Nanobody substitutions against 1,4-dihydroxy-2-naphthoyl-CoA hydrolase

The nanobody covers a stretch of beta strands and adjoining loops on 1,4-dihydroxy-2-naphthoyl-CoA hydrolase from Arsenophonus, where nonpolar side chains mingle with charged ones. All structures and binding outcomes here are computed rather than measured.

Target sequence: MIWQRPYTLEEINSWSKNSILSHLGIVMLSISDDTIEATMPVDQRTMQPFGLLHGGASVVLAESLGSIAGYLCTQGEQKVVGTEINASHIRPVSSGKVRGVCSAIHLGRRQQVWSIKIFDEQLKLSCICRLTTAII

Starting nanobody: QLQLVESGGGLVQAGGSLRLSCTASGSTVAVGWFRQGPGKEREFVASITVDGSQTYYVDSVKGRFTISRDNAKNTLYLQMNSLKSEDTAVYYCAAYYAGPLDDKTHWGKGTRVTVSS

Modelled complex:
């Protein structure tokens, strides 16, 4: 188990109130020993003008997952901030929900690297992301 | 390494029921079922979120099939009711693990379901 803080899903989802996460309908659904899963709707909140999931909305989902995961891997007064994110958009999504799954690539003393994969409801890969965070 | 082992297939008469199981080795769990009928491409059947709170089904099985999971046993289930001859296929469970080097869908070897008239 990689988490260094106690957590509940209710508490983690409460952190998203009055933020872009709640505005886009992002919900954290599960936390395993080493992963976090969330969903995000594909609708008017997250679509680009032509009716497909906006690539930027996928990046918000990825950043959110990696930042929460990164925070849970810290202690005390430590915080995390994202320093770099990249995304490869593989397949369009036009409806339903996507699910993002976040796992650790590197858990260093001052830096973390996270992998986030985003799937449609039929488990087809839509986006692959990598987030680097700094521990401050 | 993730290994997926399906079970519960067999021969059943139309209108009958079967329950498929898929057990995953290790921490990653299976999250979906696919099937491949004779001479057809593999098709999506159902998926479930890791916490079990959301499910999705292909239209042809809605109301007849139910996906569920038991995370304590690393086991994914597919309850198949009111089976029809067009449900005849090899059924595969699928999992993915979002680890740094693993960006593939993992498949079991399949379990055969034959629905006779």
């Amino acid at each position: 188990m990689i988490w260094q803080r106690p957590y509940t899903l209710e508490e983690i989802n409460s952190w998203s109130k009055n933020s872009i996460l709640s505005h886009l309908g992002i919900v954290m659904l599960s936390i395993s020993d080493d992963t976090i899963e969330a969903t995000m709707p594909v609708d008017q909140r997250t679509m680009q003008p032509f009716g497909l999931l906006h690539g930027g909305a996928s990046v918000v989902l990825a950043e959110s997952l990696g930042s929460i995961a990164g925070y849970l891997c810290t202690q005390g007064e430590q915080k995390v901030v994202g320093t770099e994110i990249n995304a490869s958009h593989i397949r369009p999504v036009s409806s339903g929900k996507v699910r993002g799954v976040c796992s650790a690539i590197h858990l260093g003393r001052r830096q973390q690297v996270w992998s986030i994969k985003i799937f449609d409801e039929q488990l087809k890969l839509s986006c692959i992301c990598r987030l680097t965070t700094a521990i401050i | 390494q993730l290994q997926l082992v399906e079970s519960g297939g067999g021969l059943v008469q139309a209108g009958g029921s079967l329950r498929l199981s898929c057990t995953a080795s290790g921490s990653t769990v299976a999250v979906g079922w696919f099937r491949q009928g004779p001479g057809k491409e593999r098709e999506f059947v159902a998926s479930i979120t890791v916490d079990g709170s959301q499910t999705y089904y292909v239209d042809s099985v809605k109301g007849r099939f139910t996906i569920s999971r038991d995370n304590a046993k690393n086991t994914l289930y597919l309850q198949m009711n009111s089976l029809k001859s067009e449900d005849t296929a090899v059924y595969y469970c699928a999992a993915y693990y979002a680890g740094p080097l693993d960006d593939k869908t993992h498949w079991g070897k399949g379990t055969r379901v034959t629905v006779s008239s």

Numbering is sequential along each chain, with no antibody scheme. Substitutions are always in the binder.

What happens with lysine in place of Tyr56, which rests against target Glu121, and tryptophan in place of Ala98, which grazes target Ser103? The design is predicted to bind far worse than the start. No reliable pose emerges, so contacts cannot show whether charge or bulk is responsible.

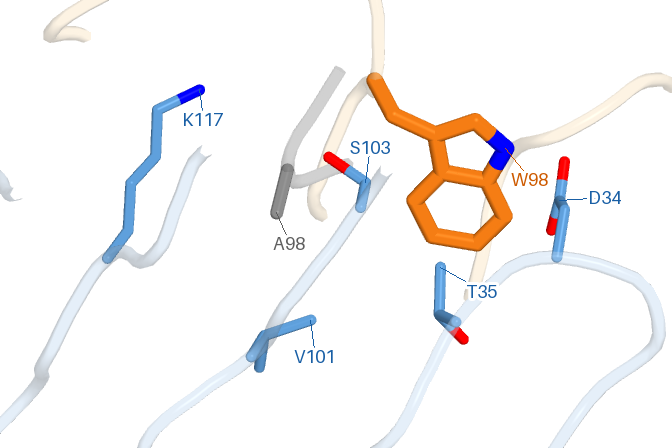
Tryptophan (orange) in place of Ala98 (gray), overlaid on the earlier pose near target Val101, Ser103 and Lys117 (blue). Throughout, dashed lines are the polar contacts of just the one model drawn; a bond that most other predictions lack is treated as absent in the text.

How does the start respond to aspartate in place of Thr49, which contacts target Leu29 and Arg99, and glycine in place of Val50, which packs against target Glu37 and bonds to it through the backbone? Predicted affinity decreases sharply. The binder has no dependable placement; aspartate may repel target Glu37, and glycine may loosen the backbone.

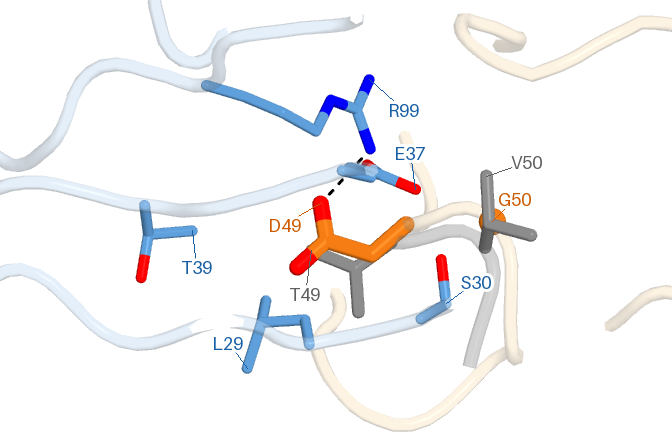
Aspartate in place of Thr49 and glycine in place of Val50, near target Glu37 and Arg99.

Binder Ser47 hydrogen-bonds to target Arg99 and the Glu121 backbone, while binder Tyr56 leans on that glutamate. What follows from lysine in place of Ser47 and phenylalanine in place of Tyr56? The pair is computed to be strongly unfavorable. The pose is uncertain, but a long, positive side chain plausibly fits poorly beside target Arg99.

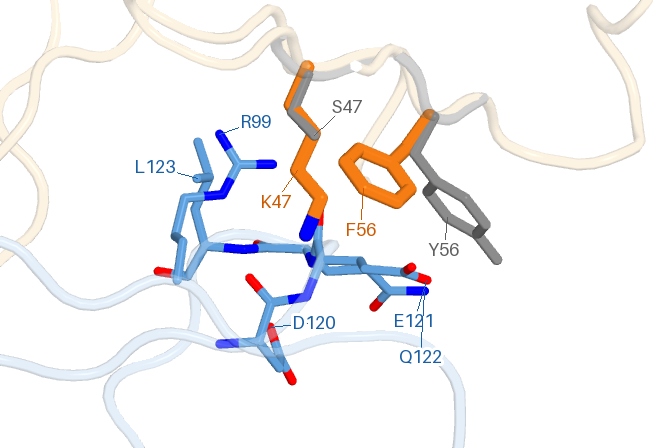
Lysine in place of Ser47 and phenylalanine in place of Tyr56, overlaid on the earlier pose near target Arg99 and Glu121.

What about threonine in place of Asp103, which brushes target Lys117, and glutamine in place of Thr105, which has no stable contact? Predicted binding is greatly improved, making this the best design so far. The new residues lightly touch target Lys117, Ile128 and Leu123. The benefit may be indirect: binder Tyr96 gains a hydrogen bond to target Glu37, and binder Leu101 meets target Ile105.

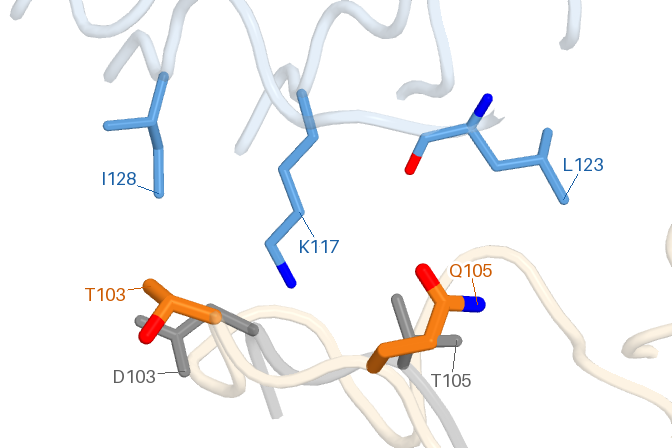
Threonine in place of Asp103 and glutamine in place of Thr105, near target Lys117, Leu123 and Ile128.

How does this design fare with glutamate in place of Ser47, still bonded to target Arg99 and Glu121, and tyrosine in place of Gln54, which lies against target Lys97? It is predicted to bind much worse. No trustworthy pose results. Both charges have now fared badly at position 47, suggesting limited room, though neither is tested alone.

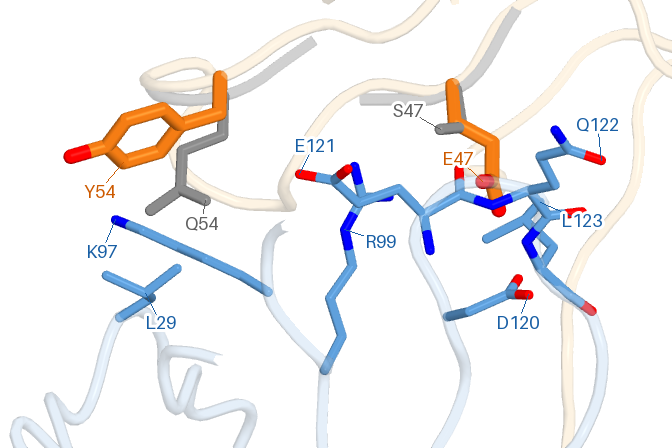
Glutamate in place of Ser47 and tyrosine in place of Gln54, overlaid on the earlier pose near target Lys97 and Arg99.

What comes of glycine in place of Tyr97, which covers target Ser103, and phenylalanine in place of Gln105, which skims target Leu123? Predicted binding is reduced. The glycine backbone bonds to target Lys117 and the new ring meets target Leu123, but binder Tyr96 loses its bond to target Glu37, which may help offset those gains.

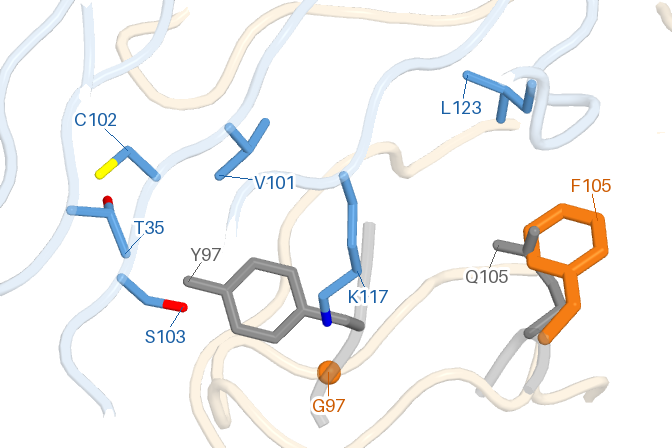
Glycine in place of Tyr97 and phenylalanine in place of Gln105, near target Ser103, Lys117 and Leu123.

Binder Gln54 and Tyr97 still contact target Lys97 and Ser103, respectively. What do histidine in place of Gln54 and glutamate in place of Tyr97 do? Predicted affinity increases, and both are carried forward. The pose shifts: histidine meets target Leu29, and the glutamate backbone bonds to target Lys117. Binder Val29 and Ala30 reach target Val101 and Phe119, but they do so in the preceding design too, so these contacts alone cannot explain the gain.

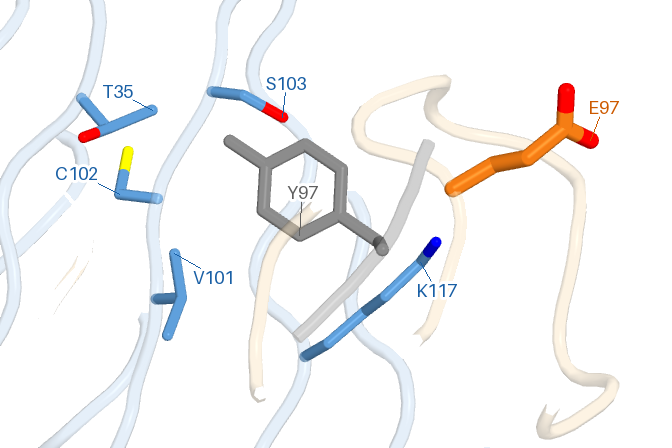
Glutamate in place of Tyr97, near target Val101, Ser103 and Lys117.

What is the effect of glutamine in place of Ile48 and arginine in place of Asp102, where the old residues only graze target Arg99 and Lys117, respectively? Predicted binding is greatly reduced. The arginine backbone bonds to target Lys117, but the pose moves and binder Asp51 loses target Ile31 and Ser32. Charge repulsion near the lysine, or loss of a structural isoleucine, could be responsible.

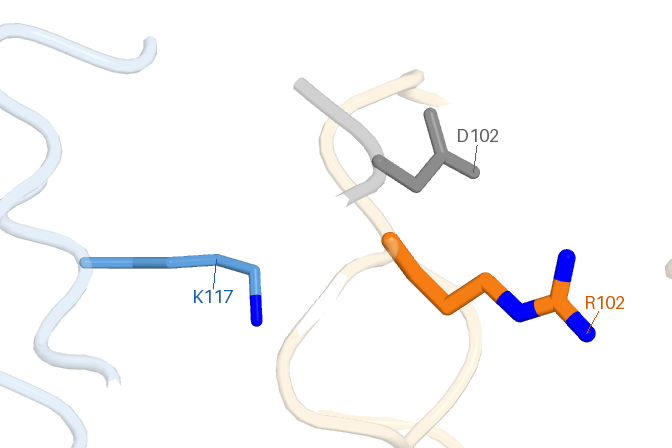
Arginine in place of Asp102, beside target Lys117.

How do glutamine in place of Thr49, now against target Glu37, and threonine in place of Ser53, at the fringe of target Leu29 and Ser30, fare? They are computed to be highly unfavorable. Glutamine bonds to target Ser30 and reaches target Arg99, yet binder Asp51 loses packing against target Ile31 and Ser32. The longer side chain may displace its neighbors.

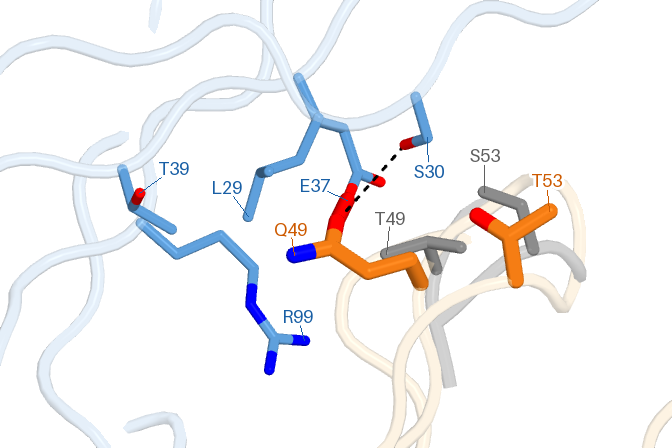
Glutamine in place of Thr49 and threonine in place of Ser53, near target Ser30, Glu37 and Arg99.

What changes with leucine in place of Ala30, which touches target Phe119, and aspartate in place of Glu97, whose backbone bonds to target Lys117? Predicted affinity decreases steeply. Leucine additionally reaches target Arg99 and Val101, but aspartate lacks the backbone bond and binder Phe44 leaves target Leu123. The added bulk may wedge the surfaces apart.

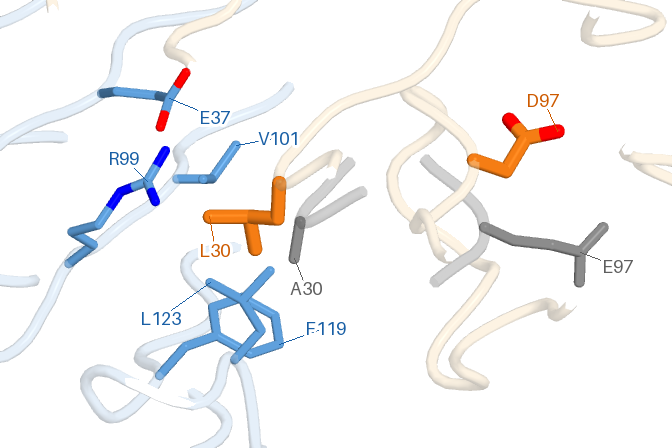
Leucine in place of Ala30 and aspartate in place of Glu97, near target Val101 and Phe119.

Binder Pro100 brushes target Ser115, Lys117 and Ile128, while binder Gln105 hydrogen-bonds to target Lys124 and the Leu123 backbone. What results from threonine in place of Pro100 and leucine in place of Gln105? This is predicted to bind better and becomes the best design so far. Leucine gives up the glutamine's bonds, but the threonine backbone bonds to target Ser115 and Lys117. Proline lacks an amide hydrogen and restricts the backbone, so replacing it may let the loop fit this strand.

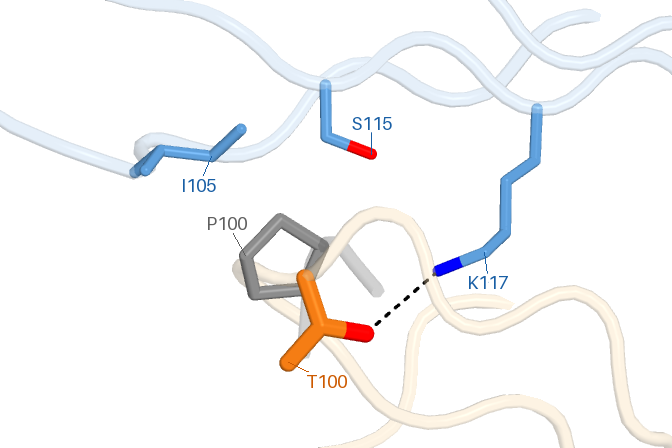
Threonine in place of Pro100, near target Ile105, Ser115 and Lys117.

What about isoleucine in place of Val29, which sits on target Val101, and serine in place of Ala98, which grazes target Ser103? Predicted binding is essentially unchanged, and neither is kept. Isoleucine extends to target Lys117 and Phe119 while binder Tyr96 loses that lysine, perhaps an even trade.

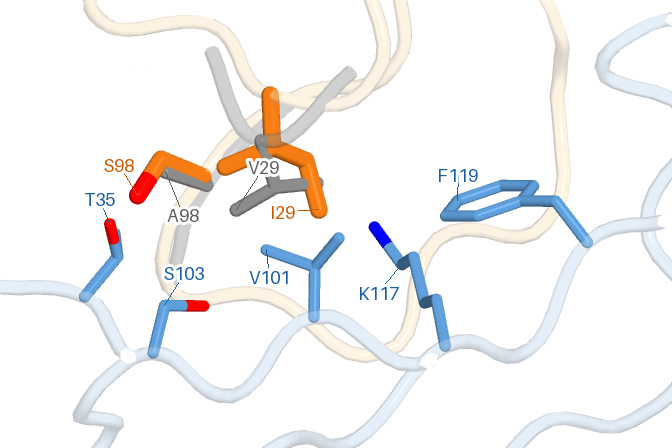
Isoleucine in place of Val29 and serine in place of Ala98, near target Val101, Ser103 and Phe119.

Binder Leu101 nestles among target Ile105, Ser115, Ile128 and Arg130, and the backbone of binder Asp102 bonds to target Lys117. What happens with phenylalanine in place of Leu101 and tryptophan in place of Asp102? The design is predicted to bind far worse. It cannot be placed reliably, possibly because adjacent large rings crowd the loop.

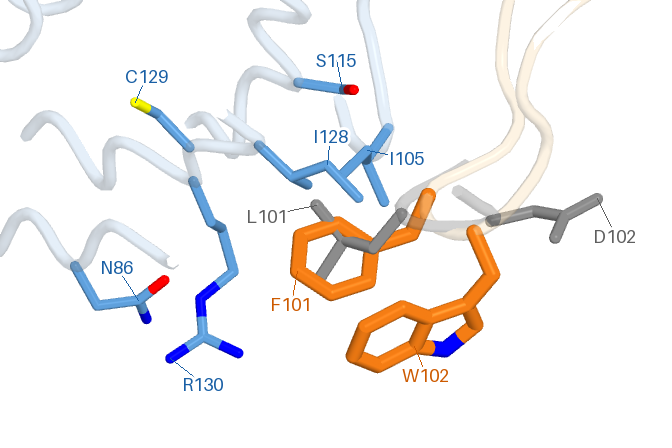
Phenylalanine in place of Leu101 and tryptophan in place of Asp102, near target Ile105, Ile128 and Arg130.

What follows from tryptophan in place of Leu101, on that same patch, and tyrosine in place of Glu97, whose backbone bonds to target Lys117? Predicted binding is sharply reduced. Tyrosine keeps the bond and tryptophan adds target Val113, but binder Val50 and Asp51 lose their bonds to target Glu37 and Ile31. Accommodating the larger ring may disturb the other loop.

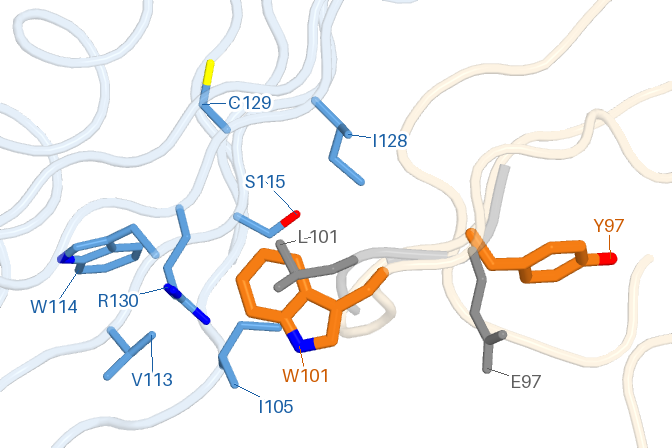
Tryptophan in place of Leu101 and tyrosine in place of Glu97, with target Ile105, Val113 and Arg130.

How does the design respond to serine in place of Thr100, backbone-bonded to target Ser115 and Lys117, and phenylalanine in place of Leu105, which skims target Leu123? Predicted affinity decreases. Serine keeps the bonds and phenylalanine meets target Phe119 and Leu123, but binder Val29 and Ala30 lose target Val101 and Phe119. The ring may compete for that surface.

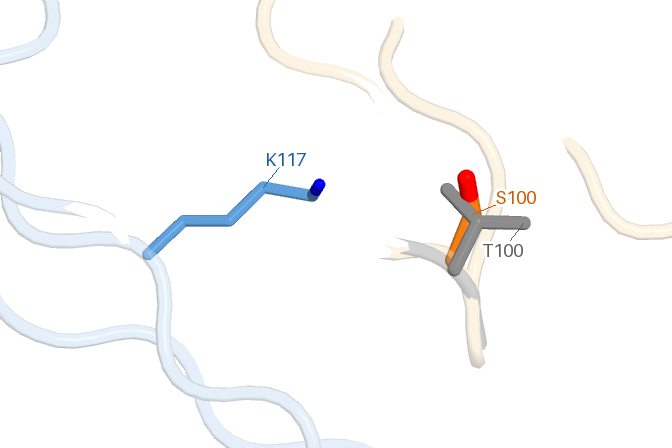
Serine in place of Thr100, beside target Lys117.

What if isoleucine in place of Val29, which contacts target Val101, accompanies phenylalanine in place of Leu105, which brushes target Leu123? The combination is computed to be strongly unfavorable. The ring again takes target Phe119, binder Ala30 loses it, and binder Tyr96 leaves target Leu125. Isoleucine only grazes target Thr35. Its earlier tolerance points toward the phenylalanine or the pairing.

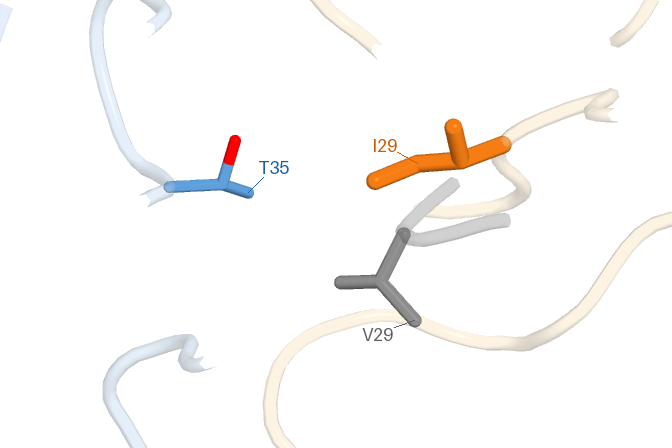
Isoleucine in place of Val29 near target Thr35, with the old binder overlaid on the new pose.

What comes of proline in place of Glu97, backbone-bonded to target Lys117, and glutamine in place of Leu105, lightly touching target Leu123? Predicted binding is about unchanged, so neither is adopted. Proline loses the bond, and binder Tyr96 loses its bonds to the target backbone at Leu123 and Leu125. The contacts do not explain why this costs so little.

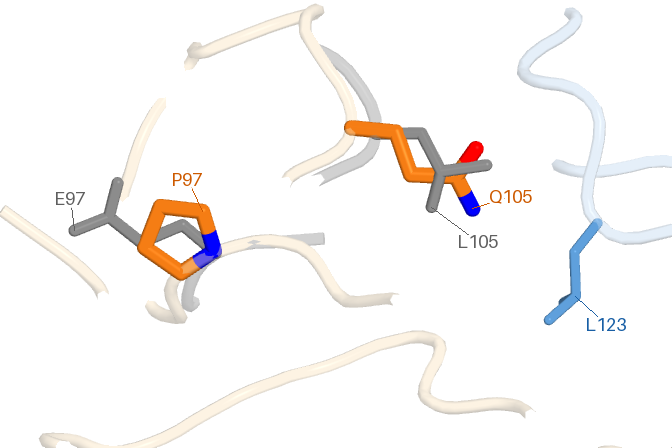
Proline in place of Glu97 and glutamine in place of Leu105, with target Leu123.

The best design overall has histidine in place of Gln54, glutamate in place of Tyr97, threonine in place of Pro100, threonine in place of Asp103 and leucine in place of Thr105. Its interface is modelled with confidence, and it is predicted to bind far better than the start.

Its sequence: QLQLVESGGGLVQAGGSLRLSCTASGSTVAVGWFRQGPGKEREFVASITVDGSHTYYVDSVKGRFTISRDNAKNTLYLQMNSLKSEDTAVYYCAAYEAGTLDTKLHWGKGTRVTVSS

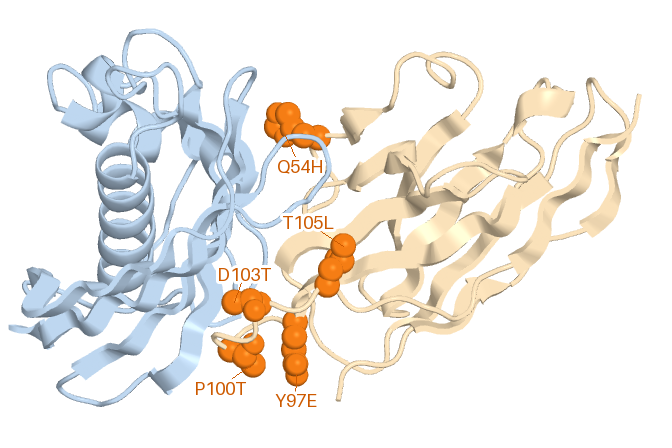
The final complex, with the target pale blue, the binder pale orange and side chains that differ from the start as orange spheres.

The predictions favor a binder loop whose backbone, at positions 97, 99, 100 and 102, hydrogen-bonds to target Ser103, Ser115 and Lys117, with threonine suiting position 100. Binder Leu101 and Thr103 cover the patch around target Ile128, while binder Tyr96 offers a ring to target Phe119 and hydrogen bonds to the target backbone at Leu123 and Leu125. Elsewhere, compact binder residues Val29, Ala30, Ser47, Thr49 and Val50 fit closely, with binder Asp51 and His54 along the target stretch from Leu29 to Ser32.

The predictions disfavor long charged residues at binder position 47, aspartate or glutamine at 49, and aromatic rings at 101 or 105, where leucine serves well. Because the substitutions come in pairs, these individual preferences remain inferences. In these models, a larger side chain that gains local contacts often comes with losses elsewhere in the interface.